User: This site on an RpiR family transcriptional regulator mixes exposed backbone, a tyrosine beside nonpolar helix residues, and scattered charges. How can a nanobody cover the greasy parts while satisfying the polar ones?

Target: MFSNQVLNQFSELDYEVYNFILKNSEKIPYMTIREFANEAHVSTTTIARFCRKVNCNGFSEFKIRYKMEQESTKPMKQGFDSSSIIDFFQRIETESFHEQLKSIANIIAEKKQIIFLGIGNSGIIAEYASRYFCNIGIFATGINNPMFPINLEFPKESIIIILSVEGETDILIENSELIKQCNSTVVSITNSKNSTLAKISDYNISYYIQRERTVYKKMKVDITSQLPAVYIVEALAKLAVQRKQG

Starting nanobody: EVQLVESGGRLVRTGGSLRLSCAASGYTSSSNITGWFRQAPGKEREVVAAINLRLGDTWYADSVKGRFTISRDNAKNTVYLQMNSLKPEDTAVYYCARPRGGNTFDFSPSEYDYWGQGTQVTVSS

Co-folded model of the target and the binder:
Amino acid sequence: MFSNQVLNQFSELDYEVYNFILKNSEKIPYMTIREFANEAHVSTTTIARFCRKVNCNGFSEFKIRYKMEQESTKPMKQGFDSSSIIDFFQRIETESFHEQLKSIANIIAEKKQIIFLGIGNSGIIAEYASRYFCNIGIFATGINNPMFPINLEFPKESIIIILSVEGETDILIENSELIKQCNSTVVSITNSKNSTLAKISDYNISYYIQRERTVYKKMKVDITSQLPAVYIVEALAKLAVQRKQG
Amino acid sequence: EVQLVESGGRLVRTGGSLRLSCAASGYTSSSNITGWFRQAPGKEREVVAAINLRLGDTWYADSVKGRFTISRDNAKNTVYLQMNSLKPEDTAVYYCARPRGGNTFDFSPSEYDYWGQGTQVTVSS
Repeated sequence: MFSNQVLNQFSELDYEVYNFILKNSEKIPYMTIREFANEAHVSTTTIARFCRKVNCNGFSEFKIRYKMEQESTKPMKQGFDSSSIIDFFQRIETESFHEQLKSIANIIAEKKQIIFLGIGNSGIIAEYASRYFCNIGIFATGINNPMFPINLEFPKESIIIILSVEGETDILIENSELIKQCNSTVVSITNSKNSTLAKISDYNISYYIQRERTVYKKMKVDITSQLPAVYIVEALAKLAVQRKQG
Repeated sequence: EVQLVESGGRLVRTGGSLRLSCAASGYTSSSNITGWFRQAPGKEREVVAAINLRLGDTWYADSVKGRFTISRDNAKNTVYLQMNSLKPEDTAVYYCARPRGGNTFDFSPSEYDYWGQGTQVTVSS
């Protein structure tokens, strides 16, 4: 995708983007456009124009084609690959991430009402999360409905945990703002800390797994793995039980 | 730009008490998190305590739990660190810090963008 003809058309700013890509090649497939913009110190508009110069309709297409070209220059096995999940577990093997989970679990343990909220695949994980909490001895409710009536006042001792891979779903963002007006705590679990939902939440846990989308009959469908979200929910439940027993 | 100014660091005896202040001024970041960090000579900067300014939730490192108390005065844009039962191992430069954005109780210094100049705390034997 970086032919001599393409490179000859690059501005100085395009070369800054290109050099960032070269220095961070393994990271690029896992970044949002906003994360890329922040780390490369350029606007998202600059990145979108760069992608068009390399014959991509946007950053999402660029990431797919970039990853495909990396894979075609390396021998690799066909079929399903667990490397992104193994990478996630290796990255979270830090004291910092464990303390982050513990701090949120301590807040959860002190709340009178615990609500998990999501839509689509994340809504199913929200229902799983509430069942897992109940099974381990902590009452929680899971809501898999974007039209949940938030106009009801939440008790001020409530915590709402919103699951969203991209963190850009408008109704979830609106719900989080309304919940904060009720003096309730909003926690988000997202793929990126730079998403809109992550930035407006009172707390965020992010996991940075490879995004996956497929196209079925011209519909783009998000099939990003929920395994990191499941791990985080289970870890929060176990840590919250420990806090209540200590 | 957010500007953070620490004050209150001085020499104290073992077992003594000290209160540090972190005054914030200027443009406010989108985060509600403020953390206290410390750096002893020859050691890495480490988190001591953190607070959510909107909700008042607090966090403490195990090494200071029960001895230190973080608090806020939002009317004065000031965060405090009350340090009791001081030990020689508490000797360090103390910094307050805030992230540019995001609201994670993240305890890594690399996740904080705005730092004060630091204030020296020395605990003598």

Model: It has to match shape and replace the hydrogen bonds that polar groups otherwise make with water. Every structure and binding effect discussed here is predicted by computation, not measured.

User: The nanobody's L55, in CDR2, rests against target T185, D202 and Y203. What does L55D do?

Model: The mutant comes out far behind in the prediction, with no reliable placement on the target. It probably suffers from trading nonpolar packing for a negative charge beside D202. The start remains the parent sequence.

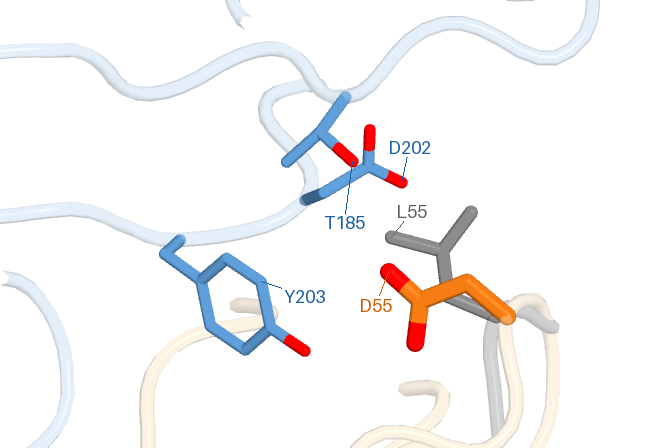
L55D is overlaid on the parent pose near target T185, D202 and Y203, with the old side chain gray, the new one orange and target residues blue. The close-ups each come from a single predicted structure, whose polar contacts are dashed; the text counts only contacts that most of the models share.

User: W59, also in CDR2, only grazes target E99 and S103. What about W59R?

Model: It falls far behind too, and no dependable pose emerges. Such light contacts don't explain the loss, though tryptophan may help support the binding loops.

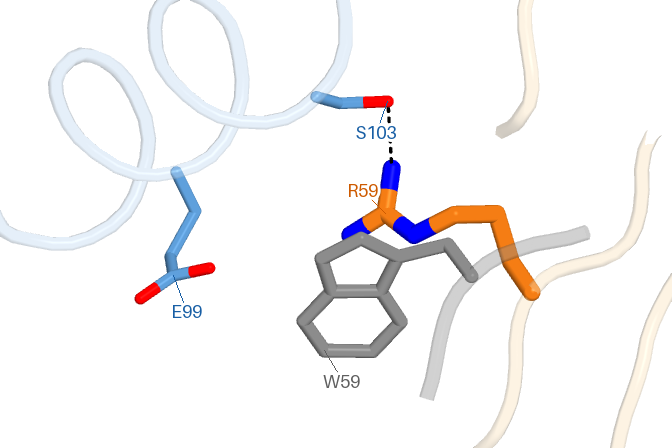
W59R is shown with target E99 and S103.

User: In CDR3, F105 lies against target S103 and Y203. How does F105L fare?

Model: This mutant comes out ahead in the prediction and becomes the parent sequence. Leucine keeps both contacts and adds target I104, suggesting that its shape fits better between the helix and the tyrosine.

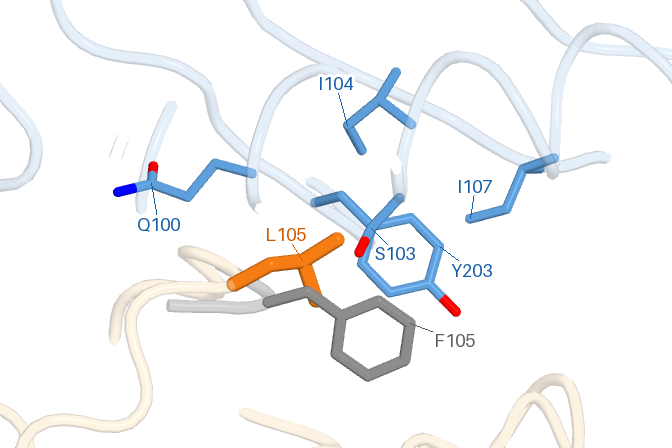
F105L is shown among target S103, I104 and Y203.

User: And L55I, at the leucine touching target T185, D202 and Y203?

Model: The prediction puts it behind the parent sequence. Isoleucine keeps D202 and Y203 but misses T185, and the nanobody's D57 stops packing against Y203. Branching nearer the backbone may fit less well, so leucine stays.

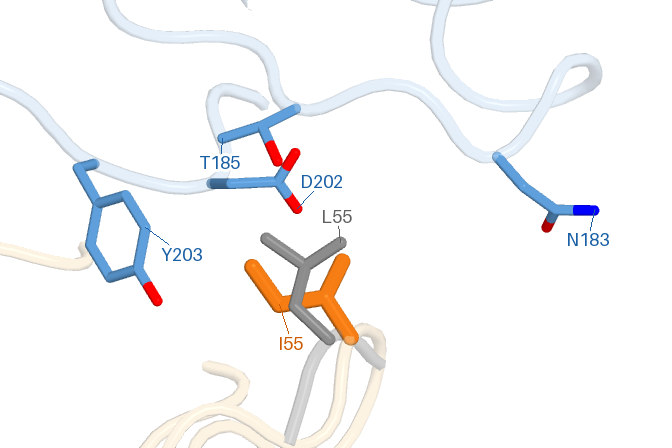
L55I is shown with target T185, D202 and Y203.

User: L105 now contacts target S103, I104 and Y203. What happens with L105S?

Model: It comes out behind. Serine still touches I104 and Y203, and hydrogen-bonds to target Q100 and the backbone of N204. Those bonds apparently cannot make up for leucine's nonpolar bulk.

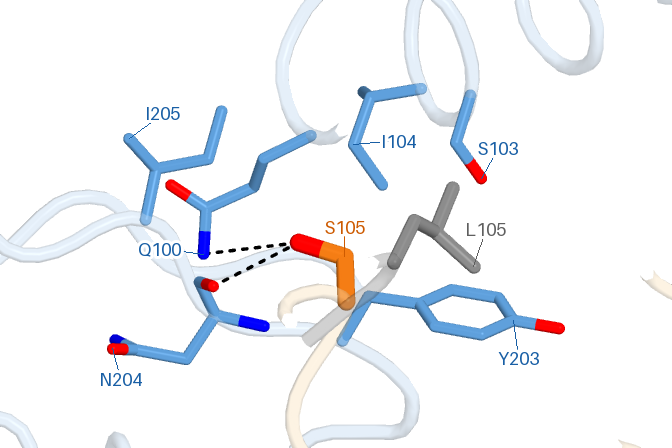
L105S is shown with target Q100, I104, Y203 and N204.

User: N32 in CDR1 has no steady partner, while D57 in CDR2 touches and hydrogen-bonds to target Y203. What about N32Y with D57A?

Model: The pair moves far ahead in the prediction, and both edits enter the parent sequence. Y32 hydrogen-bonds to target K180 and lies against S201 and D202, while A57 just brushes Y203. The nanobody's N52 switches its hydrogen bond from Y203 to the D202 backbone, and its G102 gains a backbone bond with target K193. The added ring, the removed charge or both could be responsible.

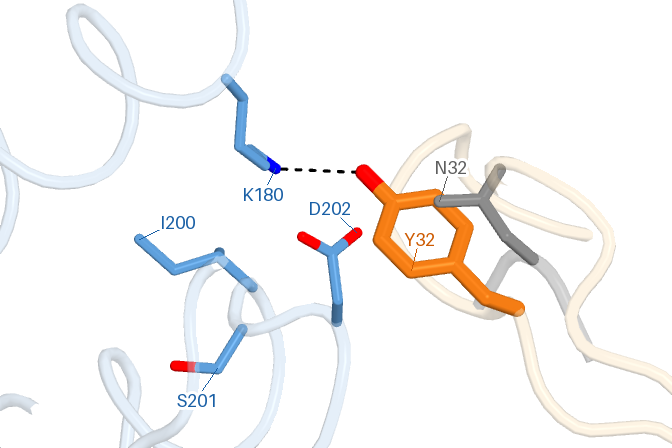
N32Y is shown with target K180, S201 and D202.

User: In CDR3, D106 and S108 both hydrogen-bond to target S96, and D106 also leans on S96 and Q100. How does D106G with S108D do?

Model: That mutant lands behind, so neither edit is kept. G106 has no steady contact, D108 scarcely reaches S96, and the nanobody's T104 loses its bond to Q100. Losing these polar links is the likely cost, but the edits' shares cannot be separated.

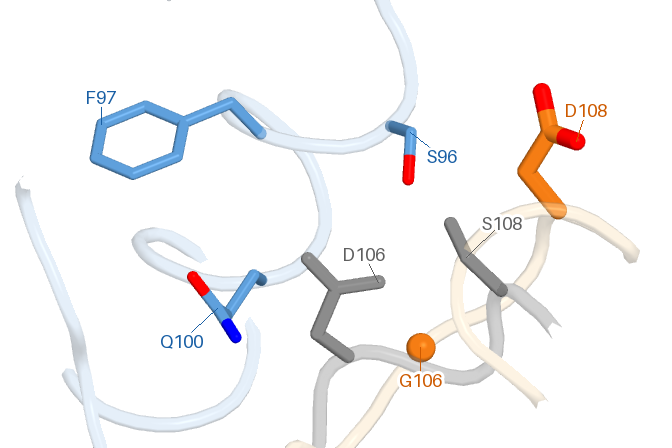
D106G and S108D are shown with target S96, F97 and Q100.

User: S30 in CDR1 sits against target I200. What of S30G?

Model: It comes out ahead and joins the parent sequence. Glycine only skims target K199, so contacts don't explain the gain. It may let the loop adopt a more comfortable conformation.

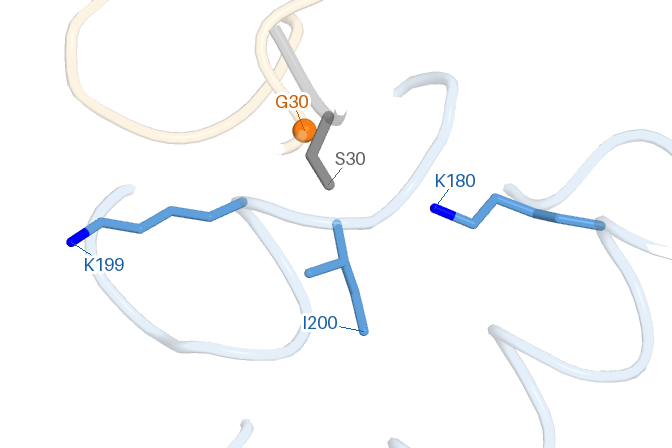
S30G is shown with target K180, K199 and I200.

User: A57 lightly touches target Y203. What does the reversal A57D do?

Model: The prediction places it far behind, so alanine stays. The nanobody's D57 and N52 both regain hydrogen bonds to Y203, but perhaps stripping water from the carboxylate costs more than they return. This isolates position 57 and suggests that D57A contributes to the earlier pair's gain.

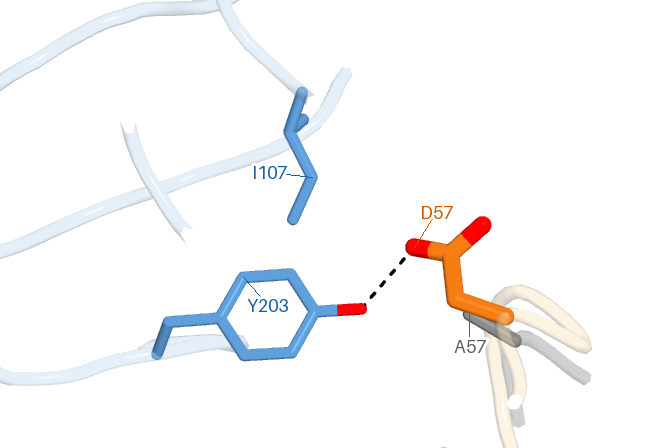
A57D is shown with target I107 and Y203.

User: And S108L, at the serine hydrogen-bonded to target S96?

Model: It ends up behind the parent sequence. Leucine touches S96 but cannot bond to its hydroxyl, which seems to prefer a polar partner.

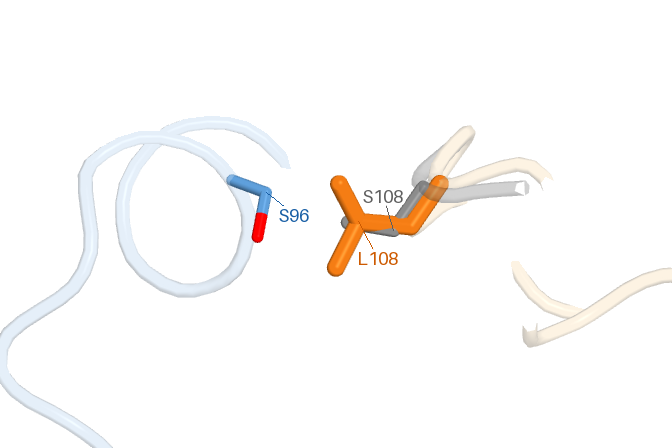
S108L is shown beside target S96.

User: D106 bonds to target S96 and contacts Q100. How about D106Q?

Model: This mutant drops far behind in the prediction and has no trustworthy pose. Glutamine is longer and neutral, so aspartate's reach, charge or both probably matter.

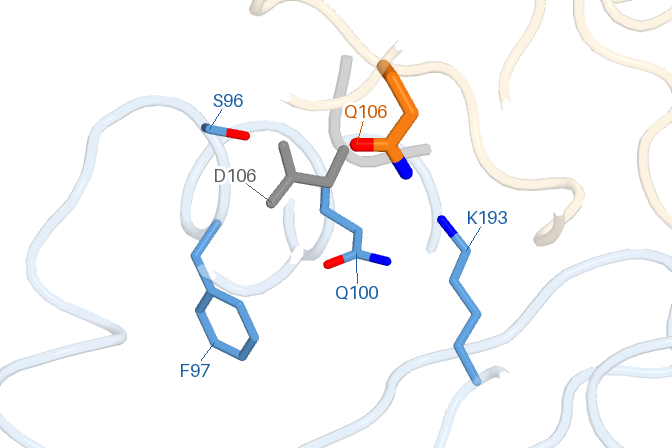
D106Q is shown with target S96, Q100 and K193.

User: L55 currently rests on target D202 and Y203. What follows from L55Y?

Model: It comes out far behind, without a convincing docked arrangement. The ring is plausibly too large. Alongside the aspartate and isoleucine mutants, this points to a need for leucine's shape as well as its nonpolar character.

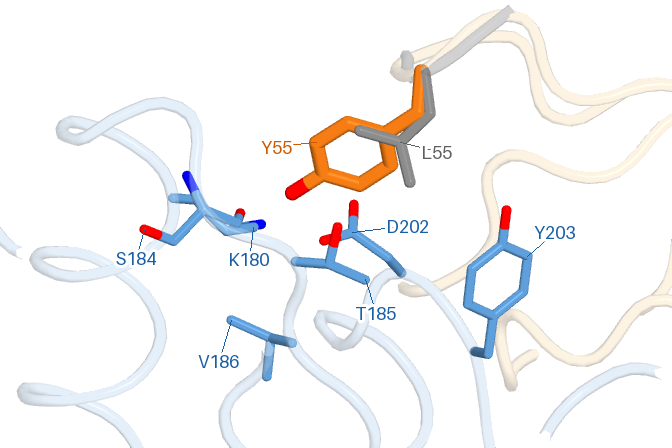
L55Y is overlaid on the parent pose near target T185, D202 and Y203.

User: L105 nestles among target Q100, S103, I104 and Y203. What does L105I change?

Model: The mutant is far behind in the prediction. Isoleucine keeps all but Q100, while the nanobody's N103 loses its packing against target D202 and gains a bond to the K199 backbone. Branching next to the main chain may shift the loop, though these modest changes hardly explain so large a loss.

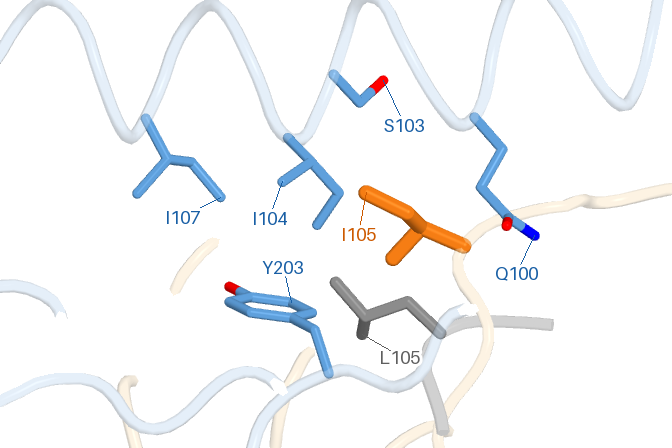
L105I is shown among target Q100, S103, I104 and Y203.

User: R54 in CDR2 forms a salt bridge with target D202 and hydrogen-bonds to the backbone of K180 and S184. What about R54D?

Model: It falls far behind, and its placement is uncertain. Aspartate's side chain cannot donate those hydrogen bonds and would likely repel D202.

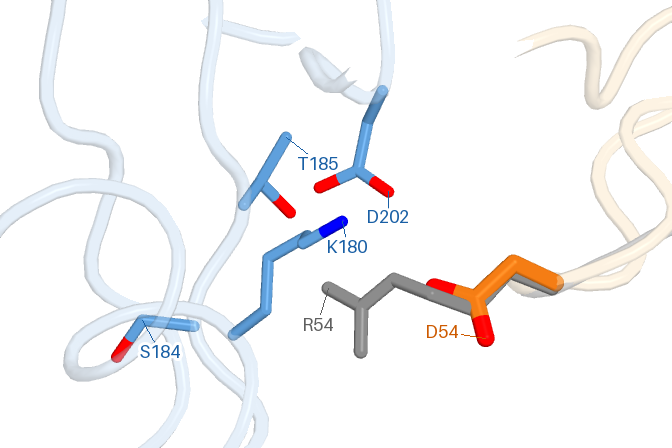
R54D is overlaid on the parent pose near target K180, S184 and D202.

User: G30 grazes target K199, and L105 contacts target Q100, S103, I104 and Y203. How do G30I and L105I fare together?

Model: They come out far behind, with no reliable pose. L105I already does poorly alone, so this says little about G30I.

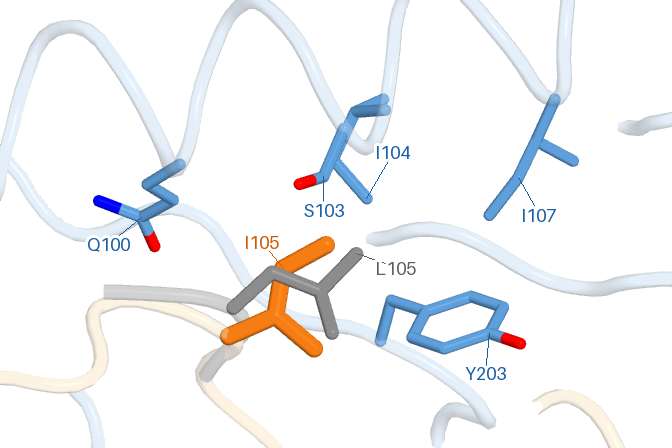
L105I, from the double mutant, is shown with target Q100, S103, I104 and Y203.

User: G101 in CDR3 makes faint contact with target K193, N194 and K199. And G101A?

Model: The prediction leaves it far behind the parent sequence. Alanine presses against K199, while the nanobody's G102 loses its backbone bond with K193. The loop probably needs glycine's small size or flexibility to make that bond.

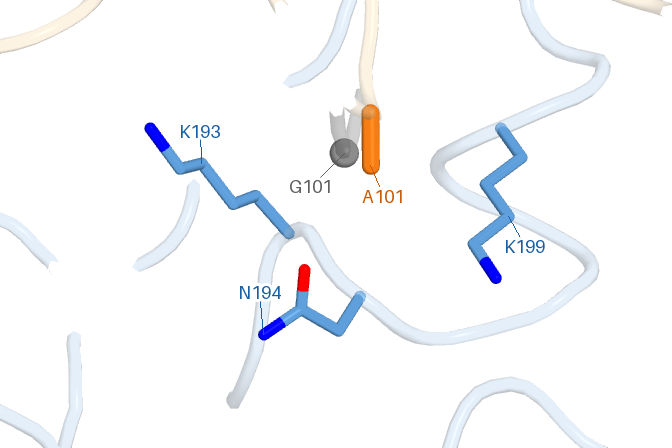
G101A is shown with target K193, N194 and K199.

User: Which sequence ranks highest overall?

Model: The one carrying S30G, N32Y, D57A and F105L, which comes out far ahead of the start and has a confidently predicted interface.

Its sequence: EVQLVESGGRLVRTGGSLRLSCAASGYTSGSYITGWFRQAPGKEREVVAAINLRLGATWYADSVKGRFTISRDNAKNTVYLQMNSLKPEDTAVYYCARPRGGNTLDFSPSEYDYWGQGTQVTVSS

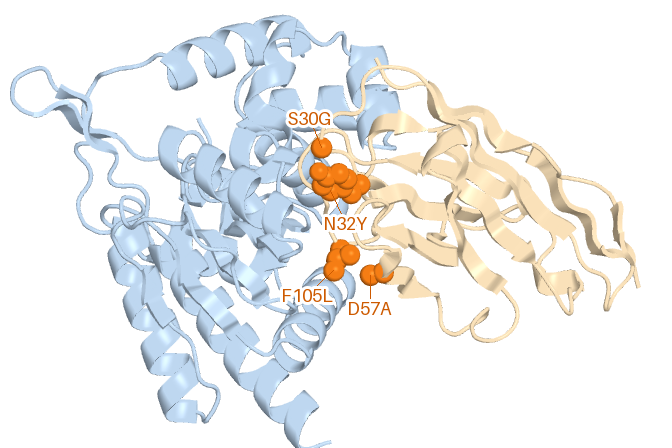
The whole complex is shown with the target pale blue, the nanobody pale orange and side chains that differ from the start as orange spheres.

User: What does this target want from a binder?

Model: The predictions favor nonpolar cover around target Y203, with leucines at binder positions 55 and 105, tryptophan at 59 and alanine rather than aspartate at 57. Target K180 and D202 are met by arginine at 54 and tyrosine at 32, although that tyrosine is never tested alone. Target S96 is best served by short polar side chains, aspartate at 106 and serine at 108.

Glycine is favored at 30 and 101. Next to the latter, the binder's G102 and N103 form modelled backbone bonds with target K193 and N204.

The predictions disfavor acids at 54, 55 and 57, isoleucine or aromatic rings in place of either leucine, serine at 105, arginine at 59, and longer side chains at 101, 106 and 108.